A tryptophan in a loop just past a helix marks this site on the target, an HNH endonuclease from Actinomycetes. The binder is a helical miniprotein of 90 residues. All structures and binding outcomes described here are computed predictions, and none has been measured.

Target sequence: MKDGLGSWPPLMKLSESEKREYEEADRGFRERHVDCRNGRWTISGSRAAHCCFCCPPPPMSPKQIERLDRLIASWPSREERKKDLDTWNLTLRCDHVVPHIQHRDHTYVSTHVVDCPECGERRGVVSSERVGPAYSDDGTIRERSAAARERLAQDLSAAEAKLARQQKNAVATQRRITELKEMLGNES

Starting binder sequence: SEEEFRKELEELMEELSEEEKERAKERKKILEEKLEKMSKKELAEEIVELLKNPEEYSFPVVLAAIDFAINNLGEEGYDVMDRVKEARKR

That tryptophan, target W75, initially touches binder F5, I70, Y78, M81, D82 and K85. Each design is compared with the reference, the best binder up to that point.

## Design 1: Y78F

Put simply, Y78F is predicted to leave the binder holding the target about as tightly as before. Without its hydroxyl, this helix 5 ring still rests on target W75 and L85 but leaves R81. Binder D79 and D82 also lose their salt bridges to target R78. The starting binder remains the reference.

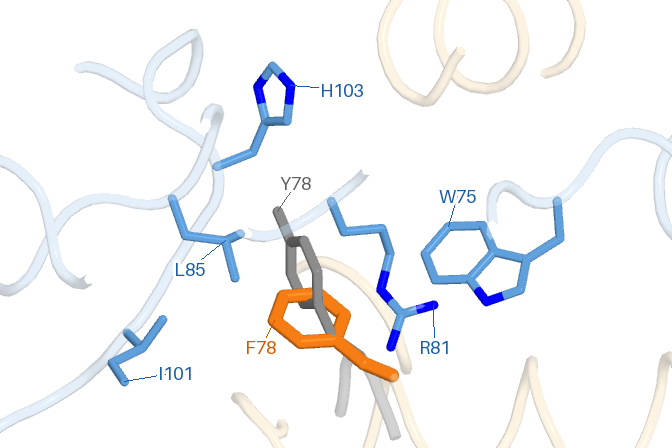
Y78F beside target W75, R81 and L85, with the old side chain gray, the new one orange and target residues blue. The close-ups each come from a single predicted structure, whose polar contacts are dashed; the text follows the consensus of the predictions, so the two can differ.

## Design 2: R88H

Predicted binding, given R88H, stays level. The helix 5 arginine pairs with target D69 and touches I72; histidine keeps only the I72 contact, and the binder shifts position. The salt bridge therefore seems dispensable. The mutation is not kept.

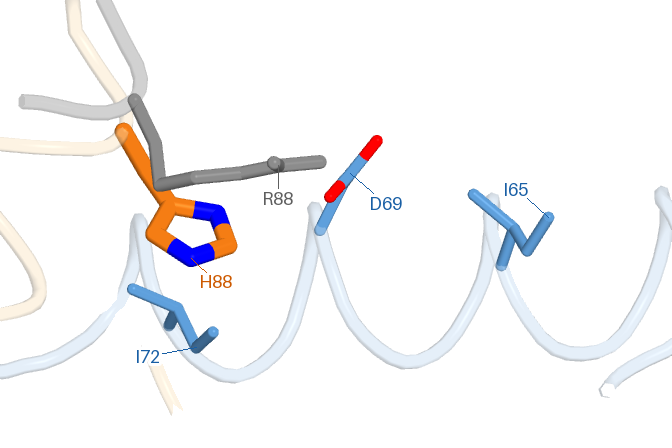
R88H with target I65, D69 and I72.

## Design 3: E2S

Under E2S, predicted affinity goes up sharply. At the start of helix 1, glutamate lies against target H103, whereas serine hydrogen-bonds to target D84 and, through its backbone, E80. Binder F5 gains target P76, and binder R6 gains contact with target H103 and a salt bridge to D105. Removing a negative charge probably lets the helix settle near these acidic target residues. E2S becomes the reference.

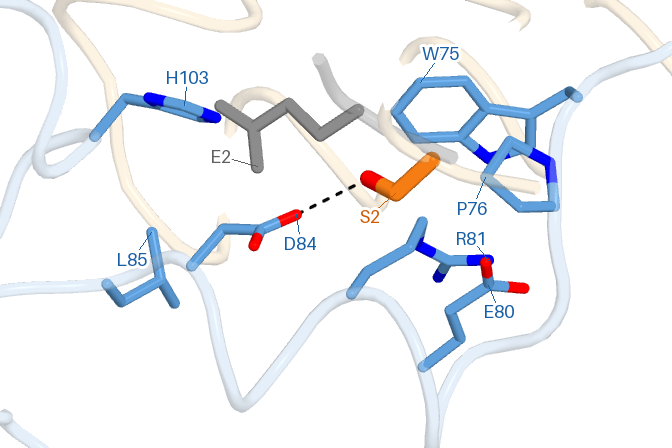
E2S with target E80, D84 and H103.

## Design 4: R23F

In the R23F mutant, modelled binding is diminished. The helix 2 arginine touches target C52 and P57, and phenylalanine keeps both while adding W41. However, binder R6 loses its salt bridge to target D105, and binder N71 its backbone hydrogen bond to target H103. The extra packing may come at the expense of fit elsewhere, and the mutation is dropped.

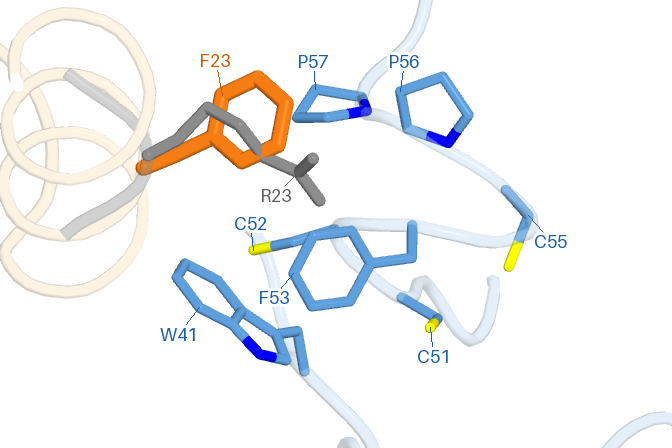
R23F with target W41, C52 and P57.

## Design 5: N71Y

N71Y is expected to make the binder stick less tightly. In helix 4, asparagine touches target H106 and shares a main-chain hydrogen bond with target H103. Tyrosine lies against both histidines, but its backbone bonds to H106 instead, and neighbouring binder N72 stops packing there. The bulkier ring plausibly displaces this end of the helix. Asparagine stays.

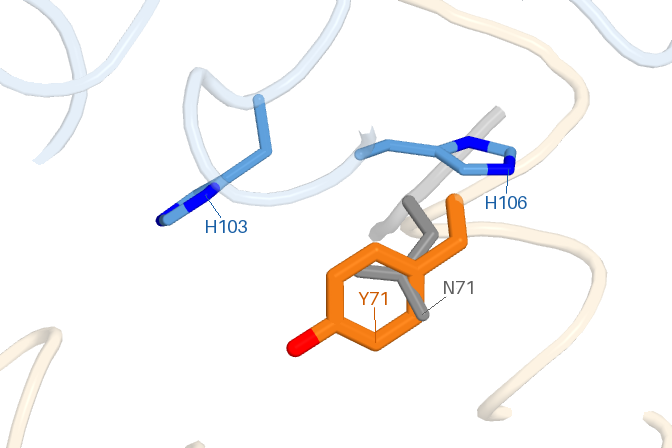
N71Y with target H103 and H106.

## Design 6: L12D

Computed binding drops steeply with L12D. The helix 1 leucine nestles against target R67 and L71. The mutant cannot be placed reliably on the target, so its contacts are unknown, but a short, charged side chain is presumably ill suited to covering a nonpolar patch. Leucine is retained.

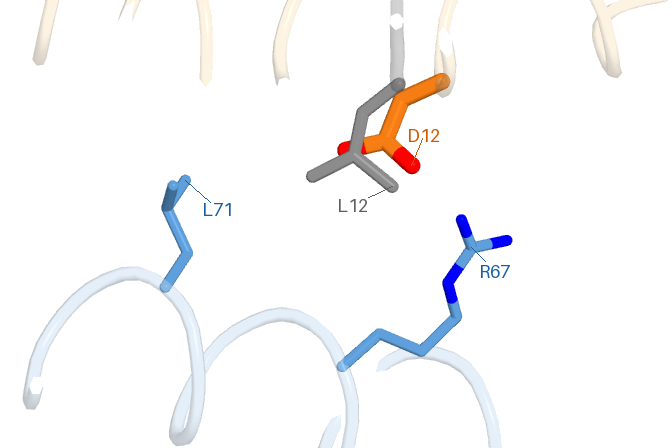
L12D laid onto the earlier design's pose, with target R67 and L71.

## Design 7: S2N

Under S2N, predicted affinity holds steady. Asparagine exchanges serine's bonds to target E80 and D84 for one to target H103, and binder R6 loses target H103 and D105. This suggests that the benefit of E2S owes more to removing glutamate than to any particular hydrogen bond. The reference keeps serine.

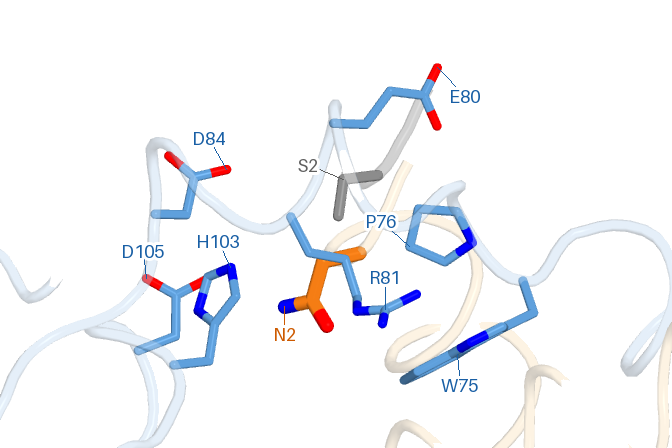
S2N with target E80, D84 and H103.

## Design 8: Y78R

The Y78R mutant shows greatly diminished binding in the prediction. The reference tyrosine sits against target W75, R81 and L85 and hydrogen-bonds to the R81 backbone. Arginine loses that bond and the L85 contact, and brings its positive charge close to target R81. Repulsion and poorer nonpolar packing are the likely causes, and the mutation is discarded.

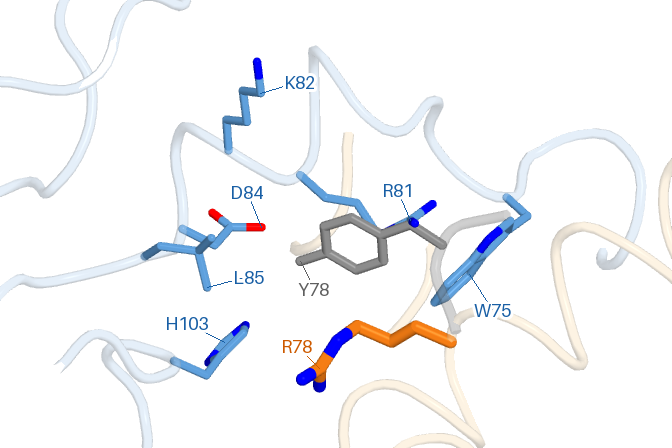
Y78R with target W75, R81 and L85.

## Design 9: N72V

In short, N72V is predicted to let the binder stick much as before. The helix 4 asparagine hydrogen-bonds to target H106 and S110. Valine can make neither side-chain bond but still leans on H106, which apparently suffices. The reference is unchanged.

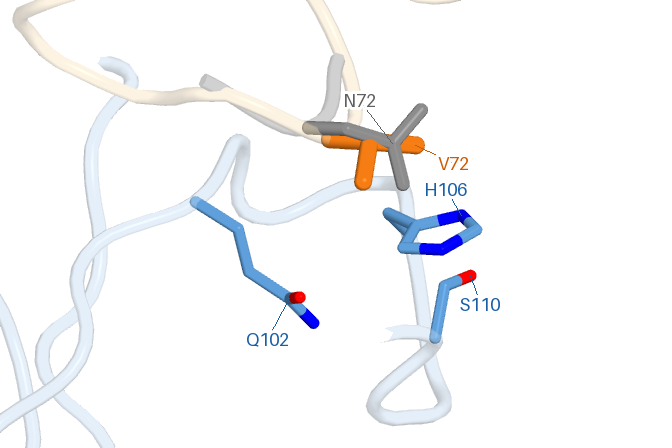
N72V with target Q102, H106 and S110.

## Design 10: Y78F with E2S present

Predicted binding rises when Y78F is added to E2S. The ring gives up its hydrogen bond to the target R81 backbone, stays against target W75, R81 and L85, and now reaches H103. Binder K40 gains a bond to the target I101 backbone, and binder E75 meets target L85. Since the same mutation is neutral in design 1, its value seems to depend on how the binder sits once E2 is replaced. E2S/Y78F becomes the reference.

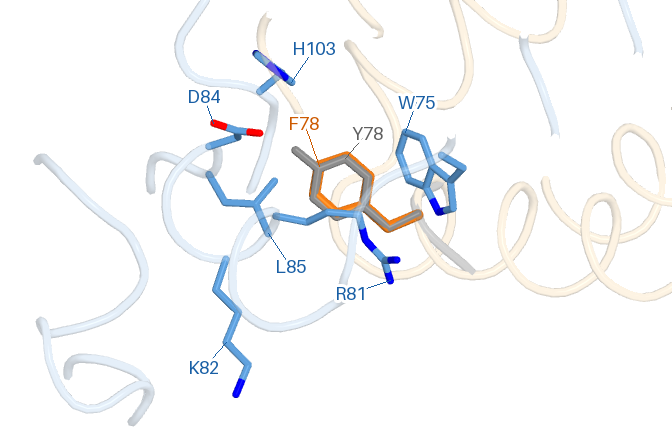
Y78F with target W75, R81, L85 and H103.

## Design 11: E26F

Under E26F, computed affinity goes down. This helix 2 glutamate has no lasting partner on the target, while phenylalanine reaches target N38. Meanwhile binder R6 and E8 lose their salt bridges to target D105 and R67, respectively, and binder E3 pairs with target R104 but nears the like-charged D84. The new contact may unsettle helix 1. Glutamate stays.

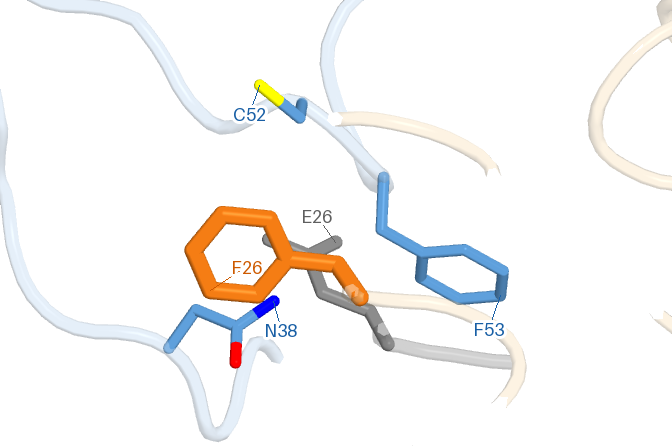
E26F with target N38, C52 and F53.

## Design 12: R6S

For the R6S mutant, predicted binding is severely diminished. Arginine extends from helix 1 to lie on target H103 and pair with D105, while the short serine finds no stable contact. Binder E32, E36 and K40 also lose contacts. Design 7 sheds the same arginine contacts at no evident cost, so wider loosening may contribute here. Arginine is retained.

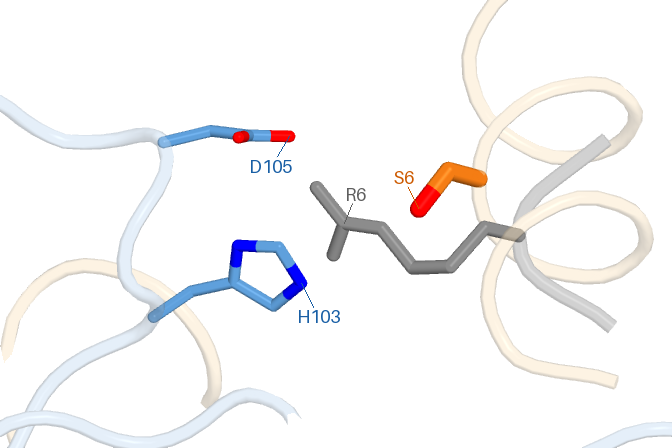
R6S with target H103 and D105.

## Design 13: N72H

N72H makes the binder hold less tightly in the model. Histidine keeps the hydrogen bond to target S110 but loses touch with target H106, and binder E32, E36 and K40 again give up contacts. Together with the tolerated valine, this hints that packing against H106 matters more than bonding to S110. The mutation is not carried forward.

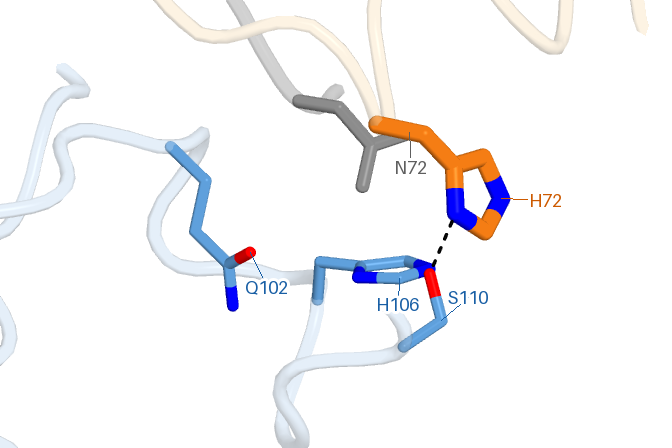
N72H with target Q102, H106 and S110.

## Design 14: F5S

Given F5S, expected binding drops by a large margin. The helix 1 phenylalanine spans target L71, W75 and P76. Serine still touches the last two and bonds to the target S74 backbone, but both it and binder L12 lose target L71. A hydrogen bond seems a poor substitute for the ring's broad nonpolar surface. Phenylalanine stays.

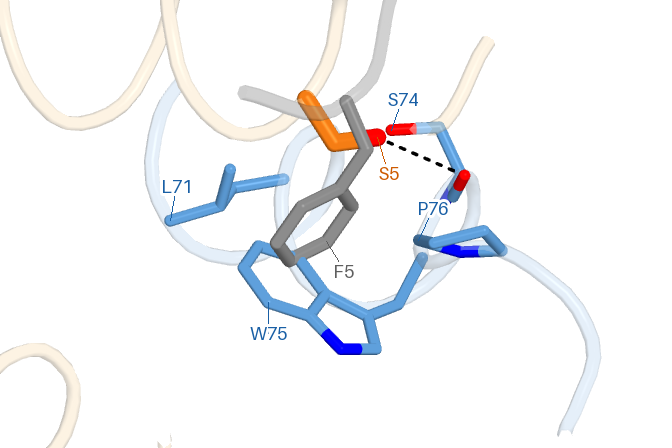
F5S with target L71, S74, W75 and P76.

## Design 15: E36D

Under E36D, modelled affinity is essentially unchanged. The helix 2 glutamate lies against target H112 and V113. The shorter aspartate leaves V113, adds hydrogen bonds to H112 and keeps its backbone bond to target R122, apparently an even trade. The reference stands.

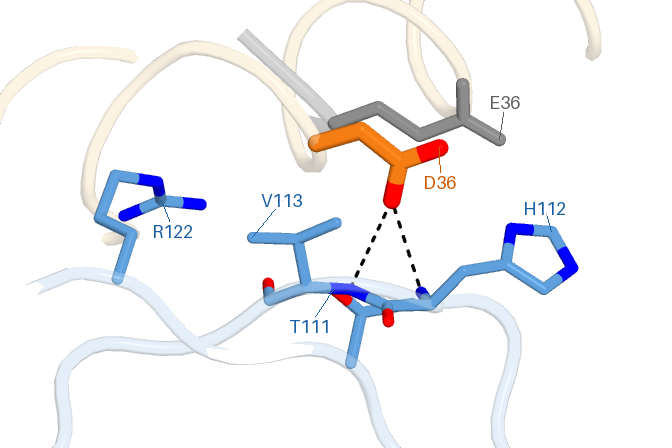
E36D with target H112, V113 and R122.

## Design 16: E26V

The E26V mutant has diminished predicted binding. Valine finds target F53 where glutamate has no consistent contact, but binder S2 loses its bond to target D84, and the salt bridges of binder R6 and E8 break. As with E26F, a nonpolar gain on helix 2 appears to cost helix 1 its fit. The mutation is set aside.

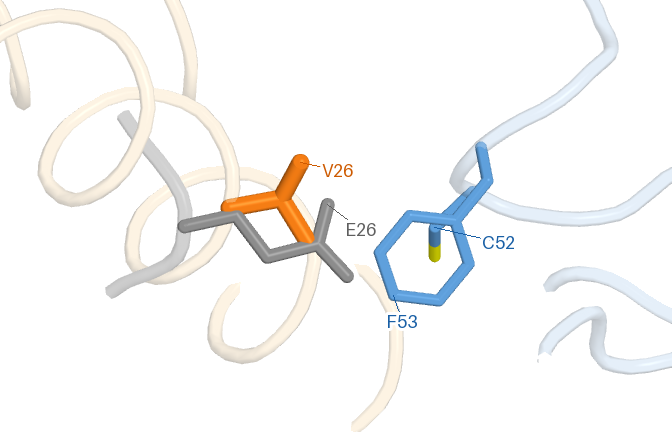
E26V with target C52 and F53.

## Design 17: F59L

Put simply, F59L is predicted to loosen the binder's hold. Both side chains, in helix 4, touch target M60 and Q64, so the local contacts do not explain the result. Distant contacts of binder E32, E36 and K40 are lost, perhaps because the smaller leucine seats the binder differently. Phenylalanine is retained.

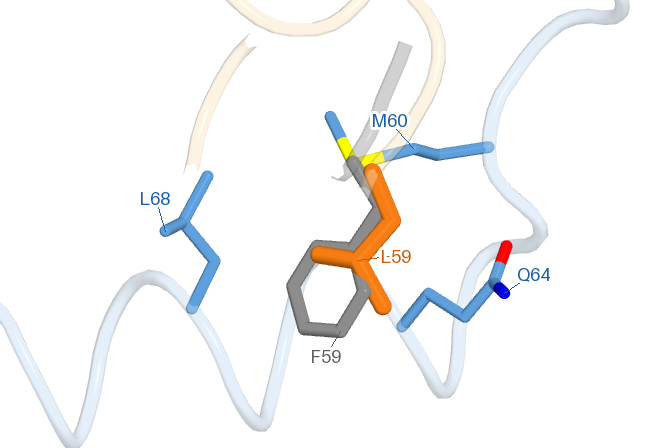
F59L with target M60, Q64 and L68.

## What the predictions favor

The best design overall is E2S/Y78F, with a confidently modelled interface and predicted binding far better than that of the starting binder.

Final sequence: SSEEFRKELEELMEELSEEEKERAKERKKILEEKLEKMSKKELAEEIVELLKNPEEYSFPVVLAAIDFAINNLGEEGFDVMDRVKEARKR

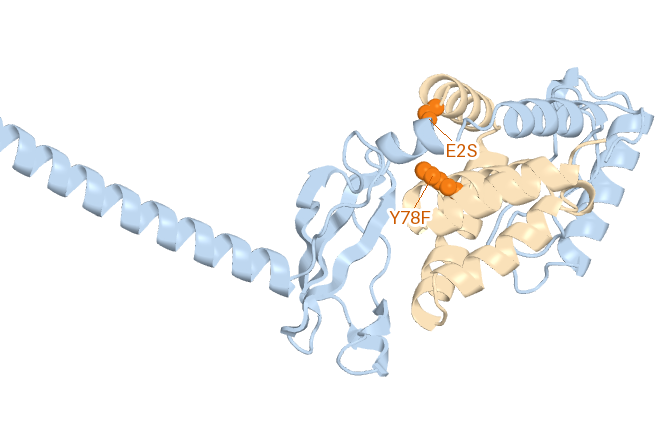
The final complex, with the target pale blue, the binder pale orange and the side chains that differ from the start as orange spheres.

The predictions favor a binder that covers target L71, W75 and L85 with nonpolar side chains: phenylalanine at binder position 5, leucine at 12 and an aromatic ring at 78, preferably phenylalanine once serine occupies position 2. They also prefer phenylalanine to leucine at binder position 59, against target M60. Near the acidic target residues E80, D84 and D105, they favor a small, neutral polar residue at binder position 2 and arginine at 6. Beside target H106, compact residues fare best, with asparagine at binder position 71 and asparagine or valine at 72. Binder positions 36 and 88 tolerate aspartate and histidine, respectively.

The predictions disfavor negative charge at binder positions 2 and 12, positive charge at 78, shortening 5 or 6 to serine, and the rings tried at 71 and 72. They also count against the hydrophobic substitutions at binder positions 23 and 26, which gain a local contact while polar contacts elsewhere are lost.